# An antibody Fv against a Bombyx mori fatty-acid binding protein

The surface this antibody Fv covers joins the nonpolar end of a helix to neighboring strands and loops, with acidic side chains at one edge. It belongs to a silkworm (Bombyx mori) protein containing a cytosolic fatty-acid binding domain.

Target sequence: MSFLGKKYTFDRGENFDEFLKLIGLPEDQIQKHFQFKPTTTLIKEGDKYKIITVHNDDTKETVFESGVPFDETIDGGLKLKTTYTVDGNTVTQVIEHPNGNTTFKREYSDTELKVTITAENWDGTAYQYYNA

Starting design: VH: QVQLVQSGAEVKKPGASVKVSCKAFGYTFTKAMIHWVRQAPGQGLEWVGWITGRNGNTRYAQKFQGRVTMTRDTSISTAYMELSRLRSDDTAVYYCARDTSILGGFYFDYWGQGTMVTVSS VL: DIQMTQSPSSVSASVGDRVTIACQASQSIGFVLNWYQQRPGKAPQLLIYKATTLHSGVPSRFSGSGSGTDFTLTINSLQPEDFATYYCQQGFDEPLTFGGGTKLEIK

The predicted pose of the binder on its target:
């Protein structure tokens, strides 16, 4: 898979600031989020995957098995039950909440990573675009 | 305009049950949770539990487990809280409150007017 | 259970004063701290959620700060309508818990 191990650099978002406001991220955290462009890499390690994101000198590593739920620390400090599912060049993250699930759909290509963000009970859609 | 309208005051004897209703207006009922919070006279606030509008799943504070039942009727946008085996220390104003959080923690953005439940012999 | 401790339990102040109310959690709750105002005989109303975010329609004289275990509500330029009891509440873990309240009396 040509996208595995490839570094993707954030380019732009659409409606992502509205999504951050919706989830109640404190204003100073929102400003820090936009101060530096994050990079992200997807690595396959045996039966497991690792997402490495570097943002504002912080590195977050998330290790997962496709389809296996676990508690993930979400921005804002909460641990929520999360499932990542790998299907070809698409990695779908579903984060569970009593009020409805939130979905991050990551579509990888040789040149671009497109992230589509939706939530049950939210009529909007947000996007993030990364370049390889 | 979001509004929660609760049923009227109740006077009950010890050992009885009470069922309080909370009718929602101005939003899609199935897109939010309803929490129940009570306040004894002259006292602070105490969380009782929540019910989701979406599927009716519930969570109750441990001290009420076995005595409280929360239900909802999506056809009339109404949540209910039933408290059984009432004691004098259940005397309180019972509030319903809306929670629309999706990834964050829980918070109560709109509240009903409250329902006074008095338990006396 | 996460215990929430508010101080002071009551405060008396004049119109125009700055008032601060403290709230301490028994363990870290990140930013998941909410503030409510309850006027006499009325239901509580949300002022601030997630420590610092003003709820729609709340005057800018209200502000919140803090993270982890220590949080503060500040009312700048106190108005007569601010006479009320104020509660903090953690939304981080069940059971959801409130502080004991701070009664603000206007001189």
């Amino acid at each position: 898979m040509s996208f595995l191990g490839k570094k993707y650099t954030f380019d732009r978002g659409e409606n992502f600031d509205e999504f951050l406001k919706l989830i109640g991220l404190p204003e100073d955290q929102i400003q820090k989020h936009f101060q530096f462009k994050p990079t992200t890499t997807l690595i396959k390690e045996g039966d497991k995957y690792k997402i490495i994101t570097v943002h504002n000198d912080d590195t977050k590593e998330t290790v997962f098995e496709s389809g296996v739920p676990f508690d993930e620390t979400i921005d804002g400090g909460l641990k929520l039950k999360t499932t990542y599912t790998v299907d070809g060049n698409t990695v779908t993250q579903v984060i569970e909440h009593p009020n409805g699930n939130t979905t991050f759909k990551r579509e990888y290509s040789d040149t671009e990573l497109k992230v589509t963000i939706t939530a049950e009970n939210w009529d909007g859609t947000a996007y993030q675009y990364y370049n390889a | 305009q979001v509004q929660l309208v609760q049923s009227g005051a109740e006077v009950k004897k010890p050992g009885a049950s009470v069922k309080v209703s909370c009718k929602a207006f101005g939003y899609t009922f199935t897109k939010a949770m309803i929490h129940w919070v009570r306040q004894a006279p002259g006292q602070g606030l105490e969380w009782v539990g929540w019910i989701t509008g979406r599927n009716g799943n519930t969570r109750y504070a441990q001290k009420f487990q076995g005595r409280v039942t929360m239900t909802r009727d999506t056809s009339i946008s109404t949540a209910y809280m039933e408290l059984s085996r009432l004691r004098s220390d259940d005397t309180a104003v019972y509030y319903c409150a809306r929670d629309t959080s999706i990834l964050g923690g829980f918070y109560f953005d709109y509240w009903g007017q409250g329902t006074m439940v008095t338990v006396s012999s | 259970d996460i215990q929430m401790t508010q101080s002071p339990s009551s405060v008396s102040a004049s119109v125009g004063d700055r008032v601060t109310i403290a709230c301490q959690a028994s363990q870290s709750i990140g930013f998941v701290l909410n503030w409510y105002q309850q006027r006499p005989g009325k239901a509580p109303q949300l002022l601030i959620y997630k420590a610092t975010t003003l709820h729609s329609g709340v005057p800018s004289r209200f502000s919140g700060s803090g993270s982890g275990t220590d949080f503060t509500l500040t009312i700048n330029s106190l108005q007569p309508e601010d006479f009320a009891t104020y509660y903090c509440q953690q939304g981080f873990d069940e059971p959801l818990t409130f502080g004991g309240g701070t009664k603000l009396e206007i001189k």

All structures and effects on binding described here are computed, not measured. Binder residues carry the prefix VH or VL, and unprefixed residues belong to the target. Numbering runs sequentially along each chain and follows no antibody scheme.

At the start, VH M33, VH W50, VH T52 and VH F106 gather around P98, while CDR-H3 reaches L22 and I23 on the helix. VH K31 forms a salt bridge with D123, and VL V32 and VL F92 cover L78. Each mutation is made in the working design, the best one so far.

## VH T100K

VH T100, in CDR-H3, only grazes N99. Computed against the starting design, lysine is flat for binding. It makes the same marginal contact, so its charge probably finds no partner. Threonine stays.

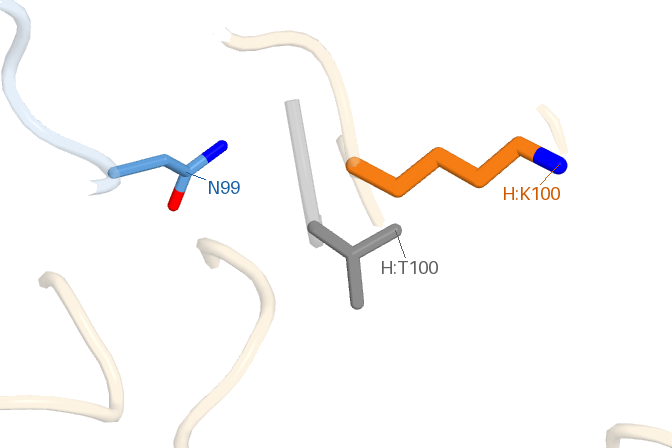
VH T100K beside N99, with the old side chain gray, the new one orange and target residues blue. Only one of the repeated predictions is pictured each time, with dashes for its possible hydrogen bonds; some don't hold up in repeat predictions, and the text doesn't count them.

## VH A32E

VH A32, in CDR-H1, also lies at the fringe of N99. The glutamate variant is predicted to be about as able to bind the target. It brushes N99 and N121 without engaging either and is not kept.

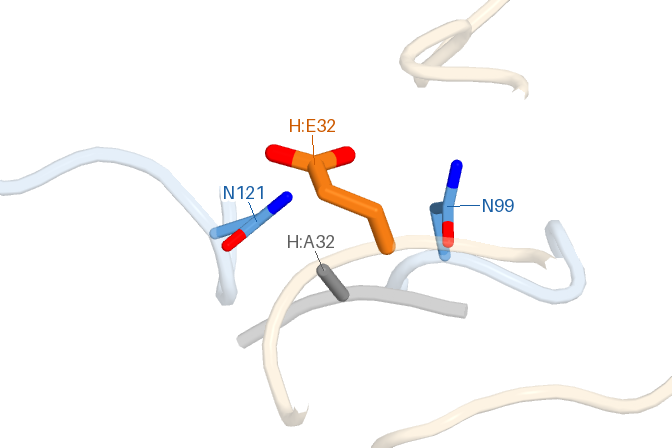
VH A32E with target N99 and N121.

## VH L103Q

Consider glutamine for VH L103, which rests against I23, I95 and T102 from CDR-H3. Predicted affinity is neither raised nor lowered. Glutamine keeps the packing with I23 and T102, and its new hydrogen bond to T102 may offset the loss of I95. Leucine remains.

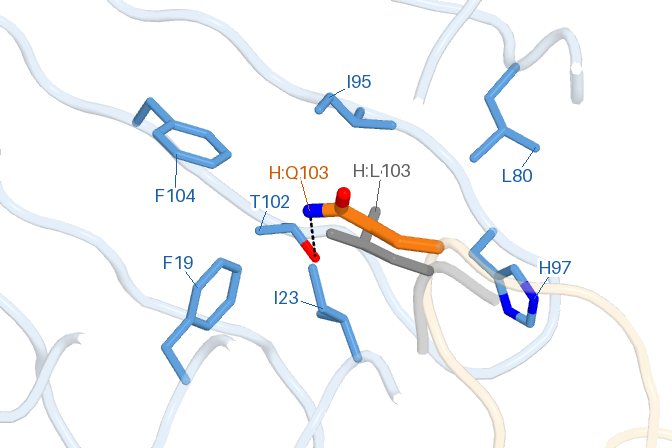
VH L103Q among target residues including I23, I95 and T102.

## VH G105W

VH G105, in CDR-H3, makes glancing contact with L78. Modeling suggests that with tryptophan here the binder retains its affinity. The indole lies against I23, apparently accommodated without net benefit, and the mutation is set aside.

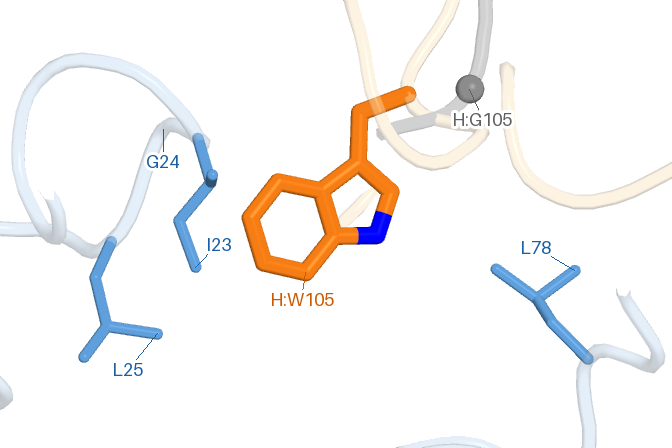
VH G105W with target I23, G24, L25 and L78.

## VH M33F

VH M33, in CDR-H1, presses against P98 and N99 and shares a backbone hydrogen bond with N99. In the computed comparison, phenylalanine is neutral for binding. Its ring covers H97, P98 and N99 while nearby backbone hydrogen bonds rearrange. One large nonpolar side chain seems able to replace another, and methionine stays.

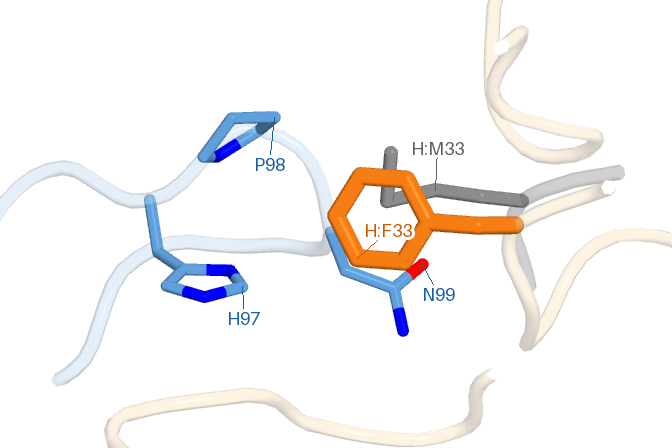
VH M33F with target H97, P98 and N99.

## VH T52D

VH T52, in CDR-H2, sits against P98. The aspartate variant is expected to leave the binder less able to bind. Contact with P98 fades, and VH S101 loses its backbone hydrogen bond to H97, although VH T100 gains one to N99. A carboxylate is probably a poor neighbor for the nonpolar proline ring, and it is dropped.

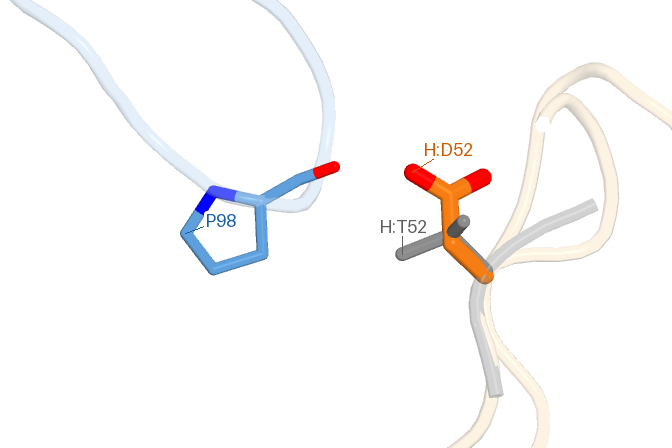
VH T52D beside target P98.

## VH M33H

Histidine now replaces VH M33 against P98 and N99. Relative to the working design, predicted affinity is greatly lowered. The complex cannot be modeled reliably, so no contacts explain the result. Since phenylalanine is tolerated, the polarity of the imidazole is a likelier cause than its bulk. Methionine is retained.

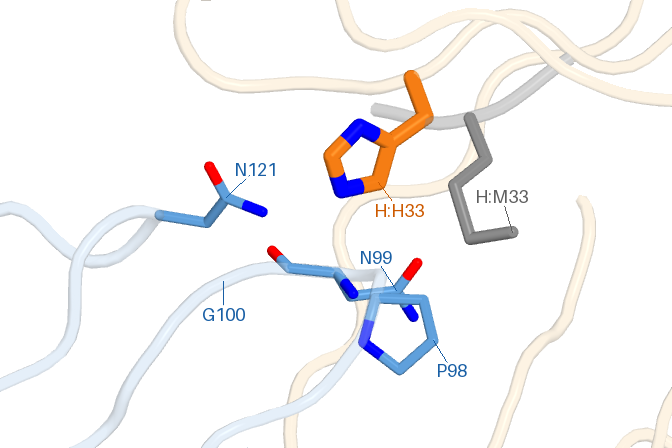
VH M33H with target P98, N99, G100 and N121.

## VH T52V

Valine exchanges the hydroxyl of VH T52, the residue beside P98, for a methyl group. Modeling suggests that the binder gains affinity. Packing with P98 persists. VH K31 gains a backbone hydrogen bond to N99, while VH M33 and VH D99 lose theirs to N99 and VH S101 loses its bond to H97. Together with the aspartate result, this suggests that P98 prefers a nonpolar partner. This becomes the working design.

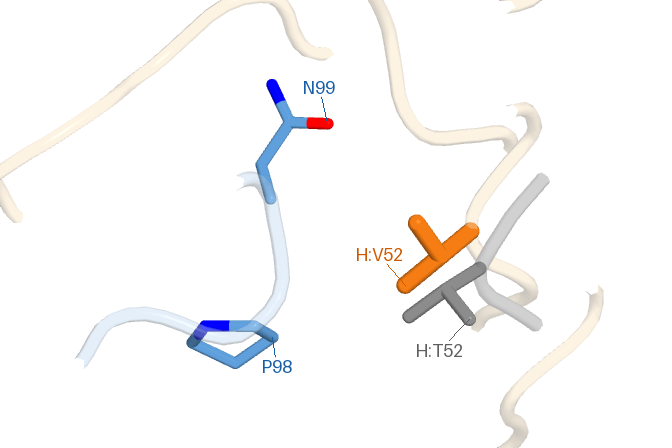
VH T52V with target P98 and N99.

## VH T30H

VH T30, in CDR-H1, skims N121. Histidine is computed to be flat for binding. It remains peripheral, and a backbone hydrogen bond gained between VH K31 and N121 brings no evident advantage. The working design is unchanged.

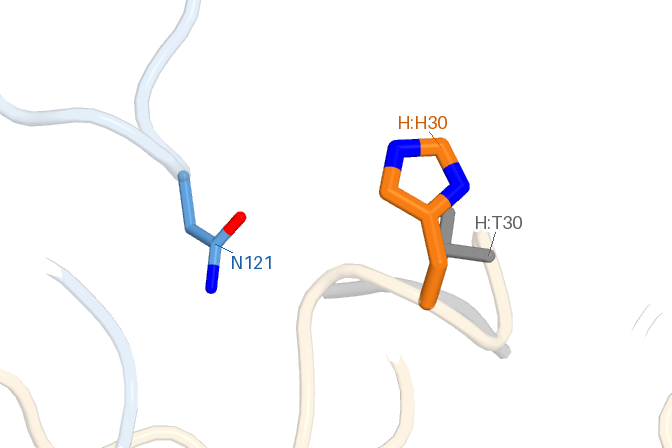
VH T30H beside target N121.

## VH M33G

Glycine removes the side chain that VH M33 lays across P98 and N99. This variant is predicted to be far less able to bind. VH G33 and VH D99 form backbone hydrogen bonds to N99, and VH K31 loses its own. The new bonds apparently cannot replace the missing nonpolar packing, so methionine stays.

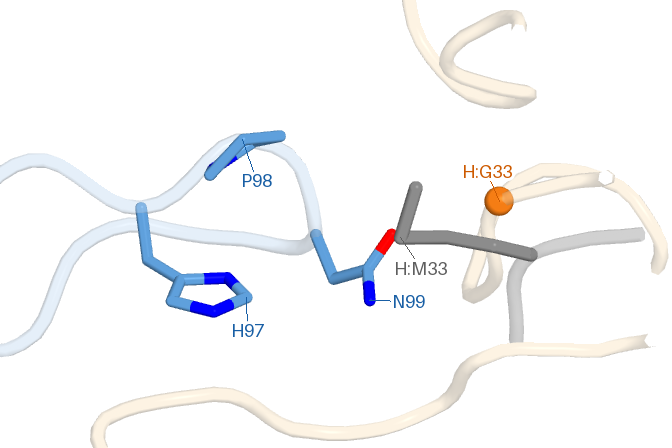
VH M33G with target H97, P98 and N99.

## VH S101T

Consider threonine for VH S101, a CDR-H3 residue with a backbone hydrogen bond to N99. Relative to the working design, predicted affinity is raised. Threonine preserves that bond and adds packing against H97, plausibly through its extra methyl group. The mutation is carried forward with VH T52V.

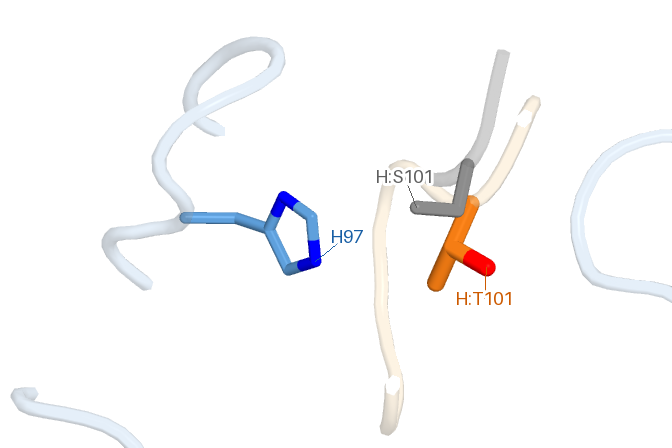
VH S101T beside target H97.

## VH T100R

VH T100 still scarcely reaches N99. With arginine in its place, the modeled binder retains its affinity. Like lysine, arginine gains no substantial contact, which suggests that this side chain contributes little to recognition. It is not adopted.

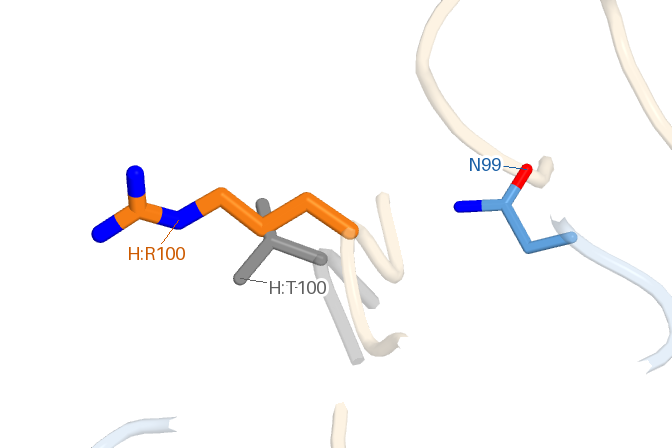
VH T100R beside target N99.

## VH G104L

VH G104, in CDR-H3, meets H97 through a backbone hydrogen bond. Computed against the working design, leucine is positive for binding. It settles among I23, I74, D75 and L78, and the bond to H97 passes to VH G105. VH F106 also gains contact with H97, and VL F31 with L25. Leucine probably fills a largely hydrophobic space between helix and strands, and it joins the working design.

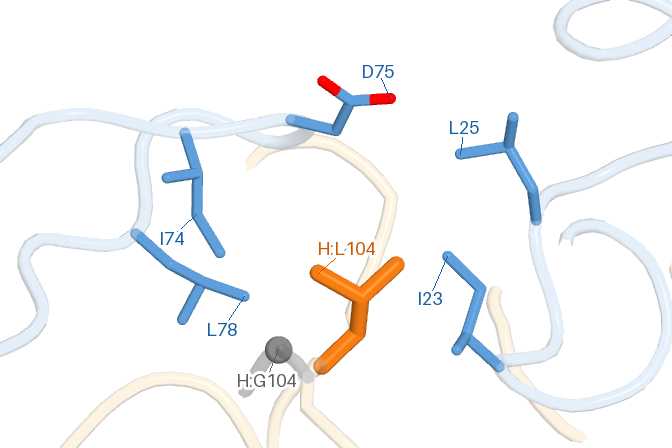
VH G104L with target I23, L25, I74, D75 and L78.

## VH L103I

VH L103 now contacts I23, I74 and I95. The isoleucine variant is expected to bind less well. It keeps I23 but trades I74 and I95 for L80 and T102, and neighboring contacts around L25 and P26 shift. Because glutamine is tolerated in an earlier design, the cost may come from branching next to the backbone, which both glutamine and leucine lack. Leucine stays.

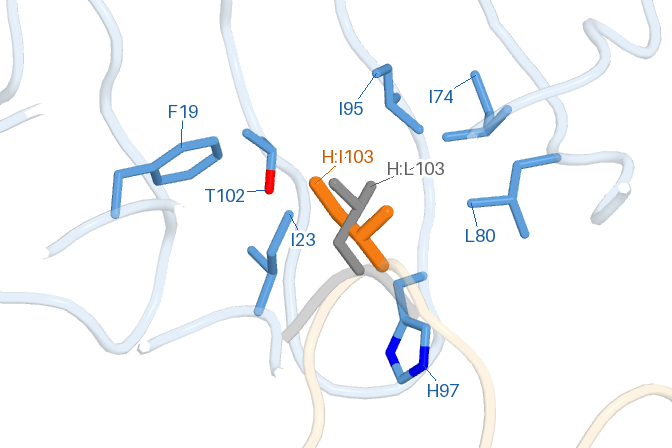
VH L103I among target residues including I23, I74, L80, I95 and T102.

## VH M33A

Take alanine in place of VH M33, which still lies against P98 and N99. Predicted affinity is sharply lowered. As with glycine, a backbone hydrogen bond to N99 appears but the packing disappears. Farther away, VH L104 loses I74 and VL F31 loses D75. A methyl group seems too short to support this interface, and the mutation is discarded.

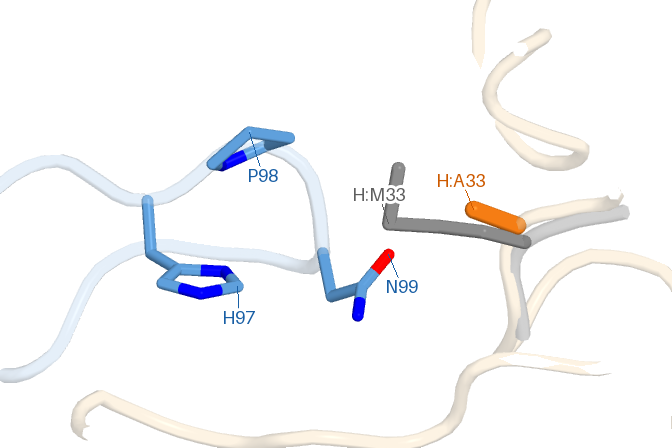
VH M33A with target H97, P98 and N99.

## VL T52S

VL T52, in CDR-L2, lies just within reach of P26. Modeling suggests that affinity holds with serine. The contact stays faint, so the missing methyl probably matters little. The working design keeps threonine.

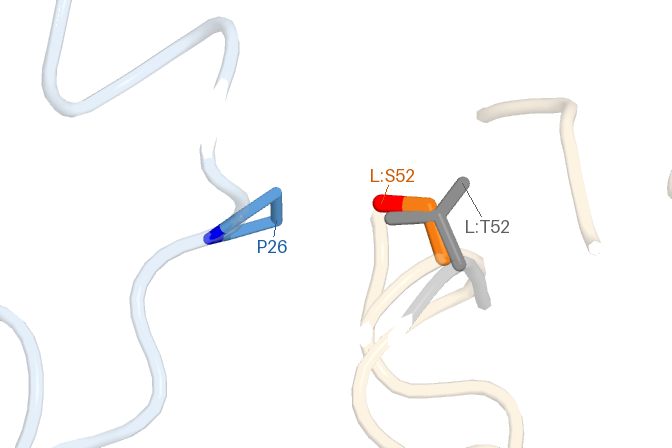
VL T52S beside target P26.

## VH G105Y

VH G105 now carries a backbone hydrogen bond to H97. Tyrosine is computed to be strongly negative for binding. It loses that bond and only brushes I23, G24 and H97, while VH T101 loses its packing against H97 and VH K31 its hold on N121. Tryptophan is tolerated here in the starting design, so size alone is an incomplete explanation. With VH L104 alongside, the loop may no longer have room for a ring. Glycine is retained.

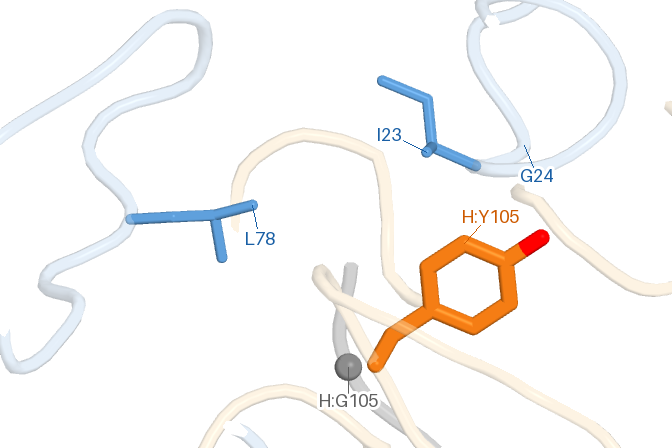
VH G105Y with target I23, G24 and L78.

## VH T52V + VH S101T + VH G104L

The best design combines these three mutations and is predicted to bind far better than the start, with a confidently modeled interface.

Final design: VH: QVQLVQSGAEVKKPGASVKVSCKAFGYTFTKAMIHWVRQAPGQGLEWVGWIVGRNGNTRYAQKFQGRVTMTRDTSISTAYMELSRLRSDDTAVYYCARDTTILLGFYFDYWGQGTMVTVSS VL: DIQMTQSPSSVSASVGDRVTIACQASQSIGFVLNWYQQRPGKAPQLLIYKATTLHSGVPSRFSGSGSGTDFTLTINSLQPEDFATYYCQQGFDEPLTFGGGTKLEIK

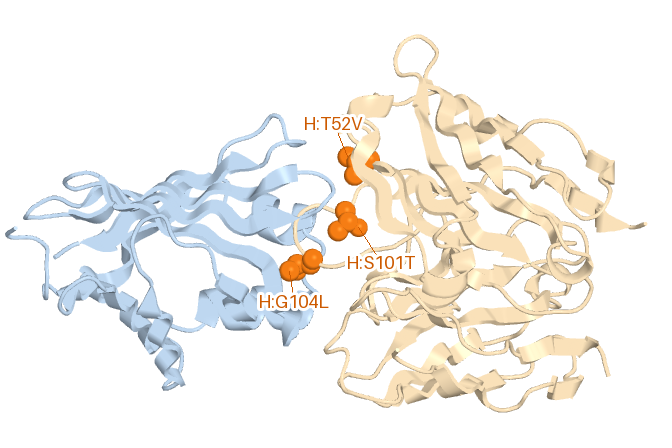
The final complex, with the target pale blue, the binder pale orange and the side chains changed by VH T52V + VH S101T + VH G104L as orange spheres.

## What this target wants from a binder

Around P98, the predictions favor a nonpolar enclosure: methionine or phenylalanine at VH 33 and valine at VH 52, alongside VH W50 and VH F106. Toward the helix and strands, they favor threonine at VH 101 against H97, leucines at VH 103 and VH 104 against I23 and I74, and glycine at VH 105, whose backbone bonds to H97.

In the final model, VL F31, VL V32 and VL F92 extend the packing from L25 to L78, and salt bridges join VH K31 to D123 and VH R54 to E120, though no mutation tests these binder positions. The substitutions tried at VH 30, VH 32, VH 100 and VL 52 make little predicted difference.

The predictions argue against aspartate at VH 52 and isoleucine at VH 103. They argue most strongly against glycine, alanine or histidine at VH 33, and against tyrosine at VH 105 in a loop that carries VH L104.